Engineer: The target is a DUF2769 domain-containing protein from Methanosarcinales.

Target sequence: MILKTVIKIDEEILKKVNCKKNLSCLSGTDICKVELCIDGKIHFIKCINLEPCHHRISFGYSFICKCPVRKELFNKYKI

Starting nanobody, numbered sequentially along the chain: DVQLQASGGGSVQAGGSLRLSCVASQNIDDFYNMGWYRQVPGSQRERVALIINSYKAYAGSVEGRFTISRDNAKNSIYLQMNNLKPEDSAVYYCRANNYNSYWGQGTQVTVSS

Predicted starting complex, target first:
Amino acid sequence: MILKTVIKIDEEILKKVNCKKNLSCLSGTDICKVELCIDGKIHFIKCINLEPCHHRISFGYSFICKCPVRKELFNKYKI
Amino acid sequence: DVQLQASGGGSVQAGGSLRLSCVASQNIDDFYNMGWYRQVPGSQRERVALIINSYKAYAGSVEGRFTISRDNAKNSIYLQMNNLKPEDSAVYYCRANNYNSYWGQGTQVTVSS
């Protein structure tokens, strides 16, 4: 028997997300990677594309992502 | 060992339609997103469409003309391309992402004026 991990983003989260970048940070060359997560709630990210995103918040010398899709993907699958 | 096979390209007159297909070698529920990209020689691949569950997004240049869809029973995604323009001529690639990123081989679309 081969066990597979199904990667699925919650449909209700997808319905509510308002992303002006069409979730481009999840689709290849524009990936924002979570580098540090505190208590599953605070997700510090590093992005290849540094253009402003209303879900990306400056915090000292780092950035925090508040996007519910990015957070779920990391919390459930470490992606 | 993930295989993505894109097909359905061809030649068409401007204003015409084509439907691209991409068949995956495994259940497409195993990918958190899939999409279509296109490339003309000498340029970078351009993102055309993205699908995550029911969420769909399009490049501005194709919005209103192209529709991405998914059929889980056939392990396939599709790109319905309507009102085609010469600038839509490109090699079209499908892509799927999970812990890794996978690309299909591509299918040529040529639109004549």

Analyst: Every structure and binding outcome here is computed, not measured.

Engineer: Is the binder with Tyr55Thr + Arg95Asn predicted to be stronger or weaker than the start?

Analyst: Weaker, so the start stays. The edits remove a CDR2 ring and a CDR3 positive charge, but neither version docks convincingly, so contacts offer no explanation.

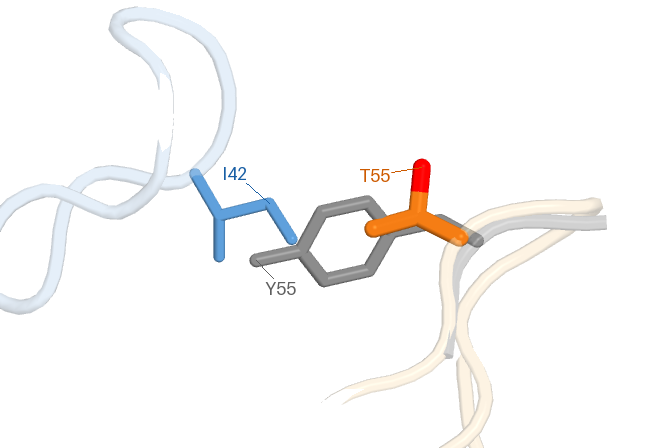
Tyr55Thr near target Ile42, with the old binder overlaid on the new pose: old side chain gray, new orange, target blue. The close-ups each come from a single predicted structure, whose polar contacts are dashed; the description keeps to bonds found in a majority of the models.

Engineer: Pick the word for predicted binding with Phe31Ile + Tyr58Thr: stronger or weaker?

Analyst: Weaker. Aromatic rings in CDR1 and CDR2 give way to smaller, branched side chains, again with no reliable pose to interpret.

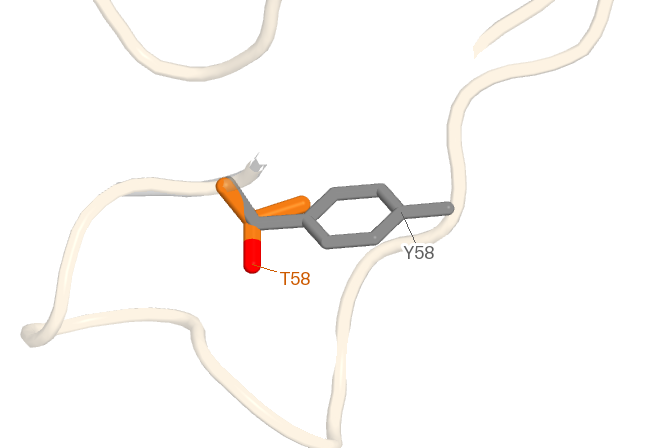
Tyr58Thr, with no target residue close enough to draw.

Engineer: Is Tyr32Ile + Ile52Phe harmful or helpful?

Analyst: Harmful, by prediction. CDR1 loses a ring and CDR2 gains one, but the binder's placement remains too uncertain to say why that hurts.

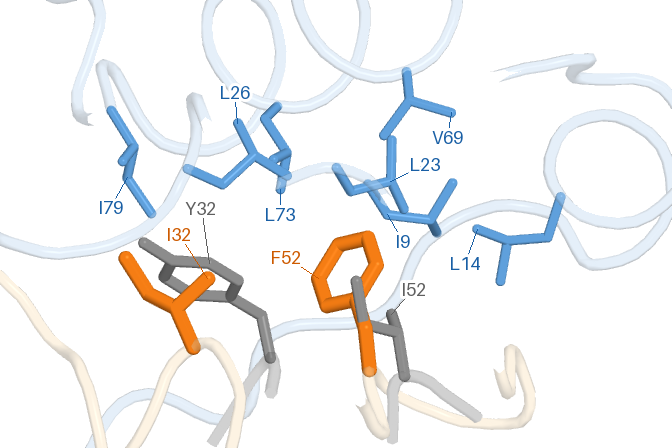
Tyr32Ile + Ile52Phe among target Ile9, Leu14, Leu23, Leu26, Val69, Leu73 and Ile79.

Engineer: Does Asp30Tyr give a stronger or weaker predicted binder than the start?

Analyst: Stronger, and it becomes the best design so far. A credible pose appears, with the new CDR1 tyrosine lying against target Lys4, Thr5 and Val6. Its ring probably covers this stretch better than a short, charged aspartate can.

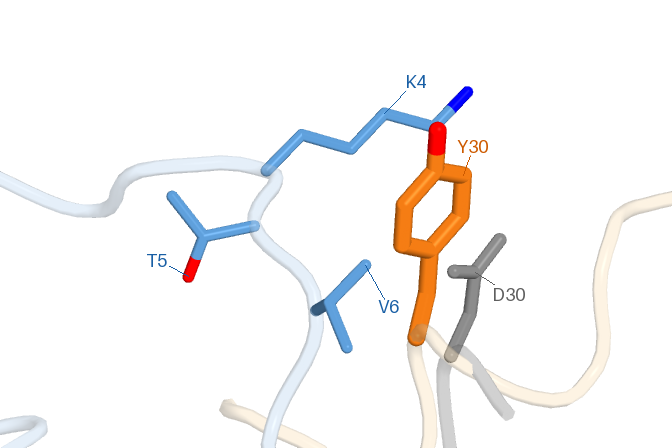
Asp30Tyr beside target Lys4, Thr5 and Val6.

Engineer: Which word fits Tyr30Arg + Asn53Gln on top of that: stronger or weaker?

Analyst: Stronger in the prediction, so both edits carry forward. Where tyrosine only packed, Arg30 hydrogen-bonds to the backbone of target Leu3 and rests against Leu3, Lys4 and Val6. In CDR2, Gln53 keeps asparagine's contact with target Leu14 and its bond to the Ile9 backbone, adding packing on Lys8 and Ile9 and a hydrogen bond to Glu11.

Binder Gln26 and Tyr32 also pick up target Ile2 and Leu26, respectively, while binder Ile52 leaves Ile9. Longer reach may help at both edited sites, but their contributions can't be separated.

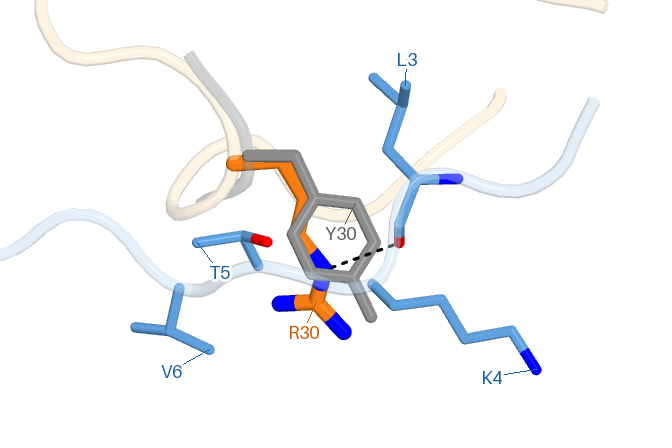
Tyr30Arg beside target Leu3, Lys4, Thr5 and Val6.

Engineer: Does Asn33Glu + Tyr102Trp hurt or help?

Analyst: It is predicted to help, making this the best design so far. In CDR1, Asn33 bonded to the backbone of target Leu26, whereas Glu33 packs against and hydrogen-bonds to Ser27. In CDR3, Tyr102 only grazed target Leu3, and the broader tryptophan ring settles against it. Binder Ile52 gains target Leu23, while Arg30 loses Lys4. Either edit, or both, could account for the gain.

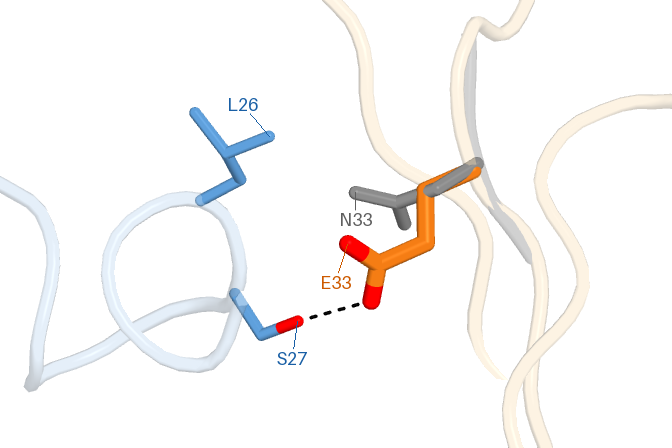
Asn33Glu beside target Leu26 and Ser27.

Engineer: Is the Asp29Thr variant stronger or weaker than the best design so far?

Analyst: Weaker, as modelled, so Asp29 stays. This CDR1 position keeps its backbone-to-backbone hydrogen bond with target Ile7, but both it and binder Arg30 lose their packing on Val6. Threonine branches close to the backbone, which may disturb the loop's fit.

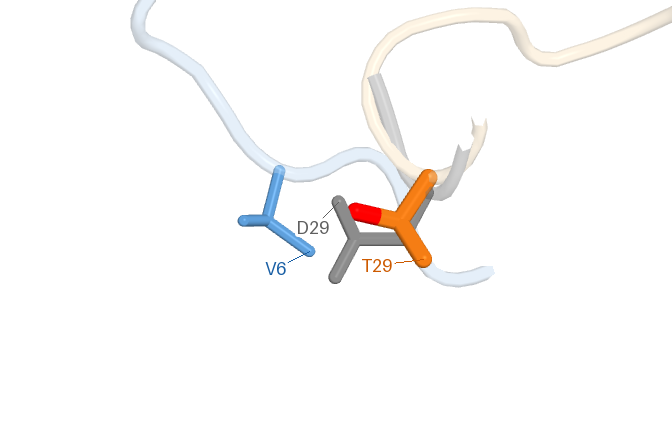
Asp29Thr beside target Val6.

Engineer: Choose a word for Ile52Met: stronger or weaker?

Analyst: Weaker by a wide margin, the prediction says. Ile52 in CDR2 sits against target Leu14 and Leu23, and with methionine no dependable pose remains. Both are hydrophobic, so isoleucine's compact, branched shape probably matters.

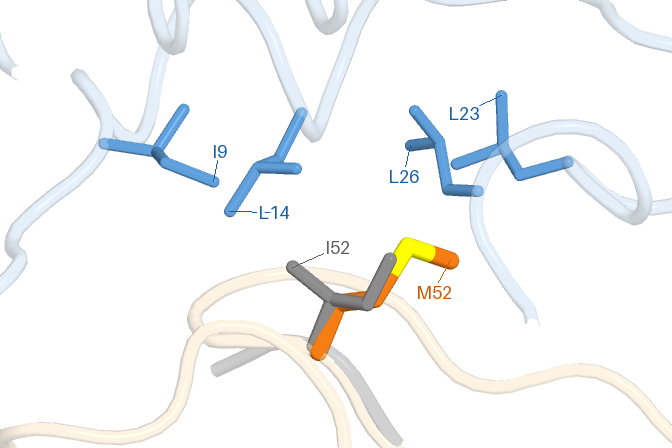
Ile52Met overlaid on the earlier pose, among target Ile9, Leu14, Leu23 and Leu26.

Engineer: Is Arg30Tyr + Tyr55Thr harmful or helpful?

Analyst: Very harmful, computationally. Tyr30 covers target Leu3 through Val6 but lacks arginine's bond to the Leu3 backbone. Tyr55 lay across target Leu14, Val17 and Leu23, whereas threonine just brushes Leu14, likely leaving that hydrophobic patch exposed. Binder Tyr32 gains target Ile7, but framework Arg47 loses its bond to the target's Asn22 backbone.

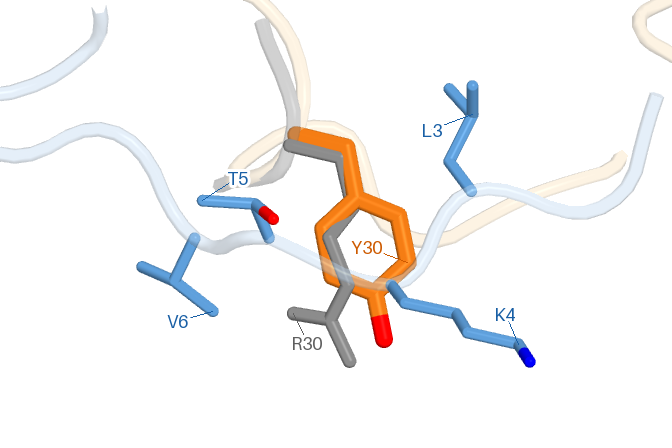
Arg30Tyr beside target Leu3, Lys4, Thr5 and Val6.

Engineer: Would Tyr55Thr + Arg95His bind more strongly or more weakly than the best design so far?

Analyst: Far more weakly, by prediction, and the pose becomes unreliable. Arg95 had only skimmed target Ser27 and Gly28, so losing Tyr55's hydrophobic packing is the more obvious suspect, though histidine may contribute.

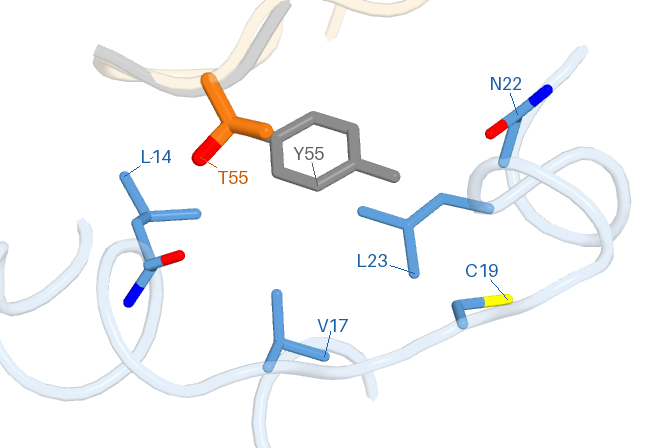
Tyr55Thr overlaid on the earlier pose, near target Leu14, Val17, Cys19, Asn22 and Leu23.

Engineer: Stronger or weaker for Glu33Leu + Gln53Trp?

Analyst: Much weaker in the model, with no trustworthy docking. Leucine can't make Glu33's side-chain bond to target Ser27, and tryptophan may be too bulky where Gln53 bonded to target Ile9 and Glu11.

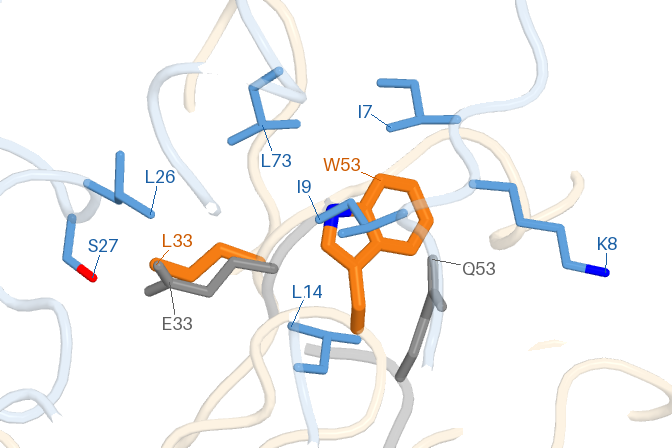
Glu33Leu + Gln53Trp overlaid on the earlier pose, near target Ile7, Lys8, Ile9, Leu14, Leu26, Ser27 and Leu73.

Engineer: Is Arg30Asp harmful or helpful?

Analyst: The predicted harm is large. Aspartate forms a salt bridge with target Lys4, but gives up arginine's Leu3 backbone bond and its packing on Leu3, Thr5 and Val6. Binder Val2 also leaves target Leu3, and binder Gln26 loses its bonds to the Met1 and Leu3 backbone, though Tyr32 gains target Ile7. A favorable charge pair apparently can't replace a broad hold on the target's N-terminus.

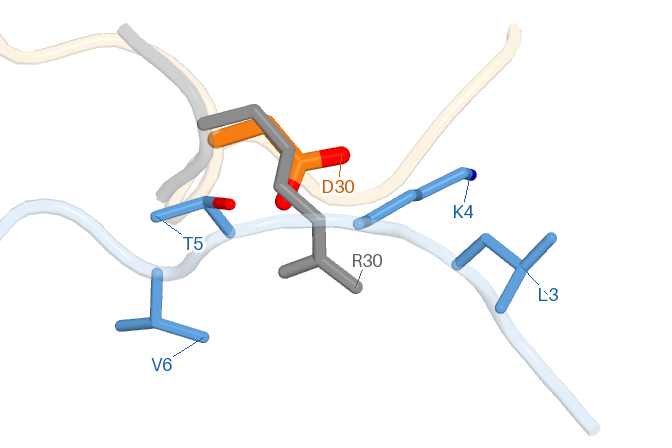
Arg30Asp beside target Leu3, Lys4, Thr5 and Val6.

Engineer: Is Arg30Tyr + Ala57Gly stronger or weaker than the best design so far?

Analyst: Weaker, as computed. Tyr30 again packs without the bond to target Leu3, and glycine removes the CDR2 methyl group that rested on target Asn22. Binder Leu50 and Tyr58 pick up Asn22, and Tyr32 reaches target Ile7. However, binder Arg47 loses its Asn22 bond and Glu33 its packing on target Ser27, so the new contacts seem not to compensate.

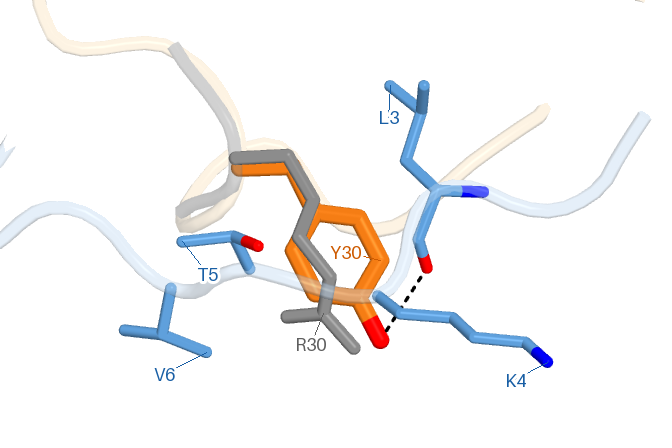
Arg30Tyr beside target Leu3, Lys4, Thr5 and Val6.

Engineer: Which describes Asn97Gln + Trp102Leu: stronger or weaker?

Analyst: Predicted binding is much weaker. In CDR3, Asn97 was barely in contact, while Gln97 reaches target Ser27 and bonds to the Gly28 backbone. But Leu102 doesn't hold target Leu3 as tryptophan did, binder Val2 leaves it too, and Gln26 loses its bonds to the target's N-terminal backbone. Binder Tyr99 gains Leu3 and Tyr32 gains target Ile7, yet the loosened N-terminus plausibly counts for more.

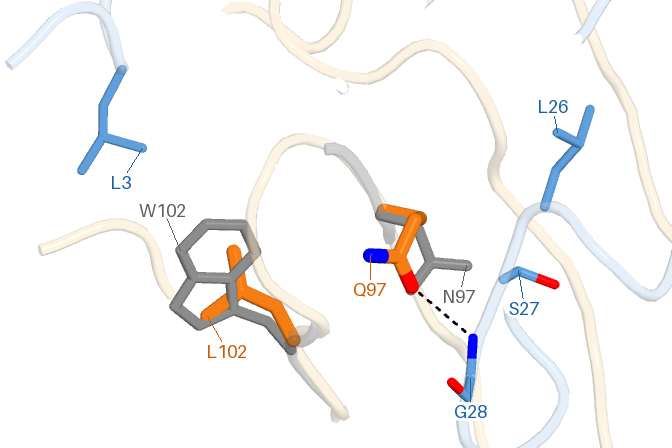
Asn97Gln + Trp102Leu near target Leu3, Leu26, Ser27 and Gly28.

Engineer: Does Tyr32Asp + Tyr55Lys harm or help?

Analyst: It badly harms predicted binding, leaving no convincing pose. Tyr32 bonded to the target's Leu26 backbone and packed against Leu26, Leu73 and Ile79, while Tyr55 covered Leu14, Val17 and Leu23. Both edits put charges where rings met hydrophobic surfaces, which is probably costly.

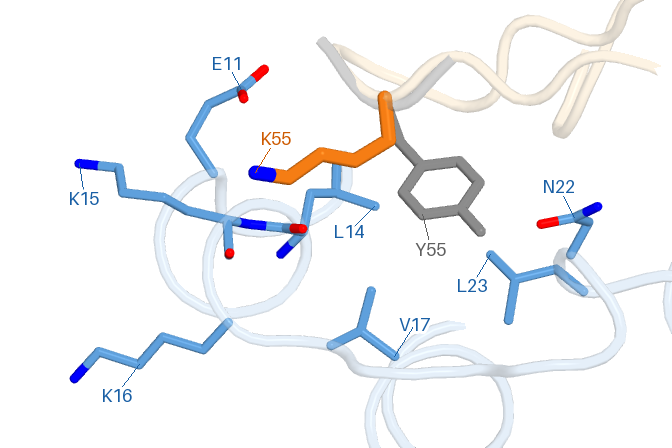
Tyr55Lys overlaid on the earlier pose, near target Glu11, Leu14, Lys15, Lys16, Val17, Asn22 and Leu23.

Engineer: Is Arg30Asp + Gln53Asn a stronger or weaker binder than the best design so far?

Analyst: Far weaker, by prediction. Asp30 again trades arginine's contacts for a salt bridge to target Lys4. Binder Gln26 loses its backbone partners and Asp29 leaves target Val6, although other binder residues gain Ile7 and Ile9. Asn53 keeps the hydrogen bonds to target Ile9 and Glu11, so Arg30Asp, already very damaging alone, could explain the drop.

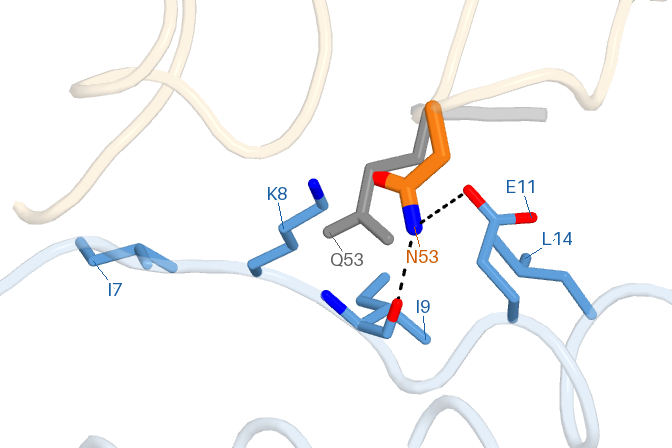
Gln53Asn near target Ile7, Lys8, Ile9, Glu11 and Leu14.

Engineer: Pick the word for Glu33Arg + Asn97Leu: stronger or weaker?

Analyst: Weaker, with a large predicted drop. Arg33 bonds to the target's Leu26 backbone in place of glutamate's hold on Ser27, and Leu97 now packs on Ser27. Farther along CDR1, binder Gln26 and Asp29 lose their bonds to the backbone of target Met1, Leu3 and Ile7, suggesting that the larger side chains shift the loop.

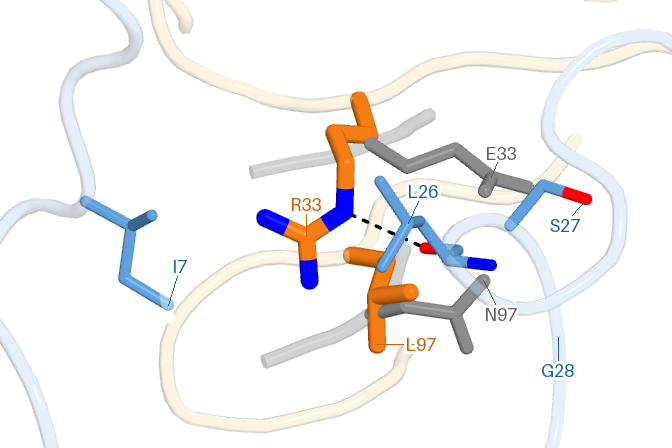
Glu33Arg + Asn97Leu near target Ile7, Leu26, Ser27 and Gly28.

Engineer: Which design is best overall?

Analyst: The one carrying Asp30Arg + Asn33Glu + Asn53Gln + Tyr102Trp. It is predicted to bind far better than the start, with moderate confidence in its interface.

Its sequence: DVQLQASGGGSVQAGGSLRLSCVASQNIDRFYEMGWYRQVPGSQRERVALIIQSYKAYAGSVEGRFTISRDNAKNSIYLQMNNLKPEDSAVYYCRANNYNSWWGQGTQVTVSS

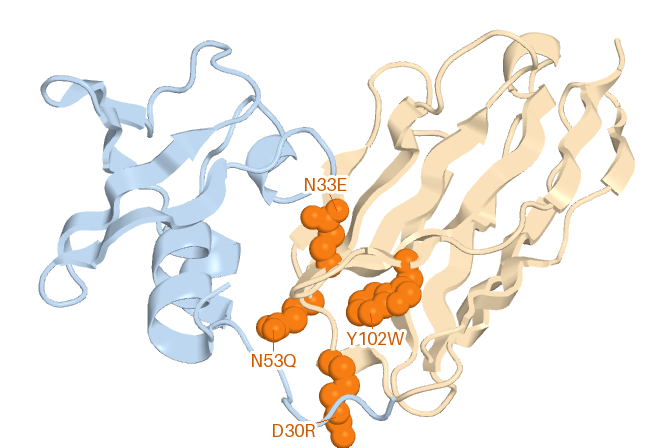
The final complex, target pale blue and binder pale orange, with side chains changed from the start as orange spheres.

Engineer: What does this target want from a binder?

Analyst: The predictions favor a firm hold on its N-terminal stretch. Binder Gln26, Asp29 and Arg30 hydrogen-bond to that backbone, while Val2, Phe31 and Trp102 gather around target Leu3. Position 30 appears to need a large side chain, preferably one that also donates a hydrogen bond.

They also favor covering two hydrophobic patches: target Leu14, Val17 and Leu23 with the binder's branched Ile52 and aromatic Tyr55, and target Leu26, Leu73, Tyr77 and Ile79 with its Tyr32 and Tyr99 rings. Polar partners complete the fit, with binder Gln53 and Ser54 at target Glu11, and binder Glu33 and Arg47 at target Ser27.

They disfavor aspartate at binder position 30, threonine at 29 and methionine at 52. Less certainly, because these edits come in pairs, they argue against small or charged replacements for the rings at 32, 55 and 102, and against leucine or arginine at 33 or tryptophan at 53.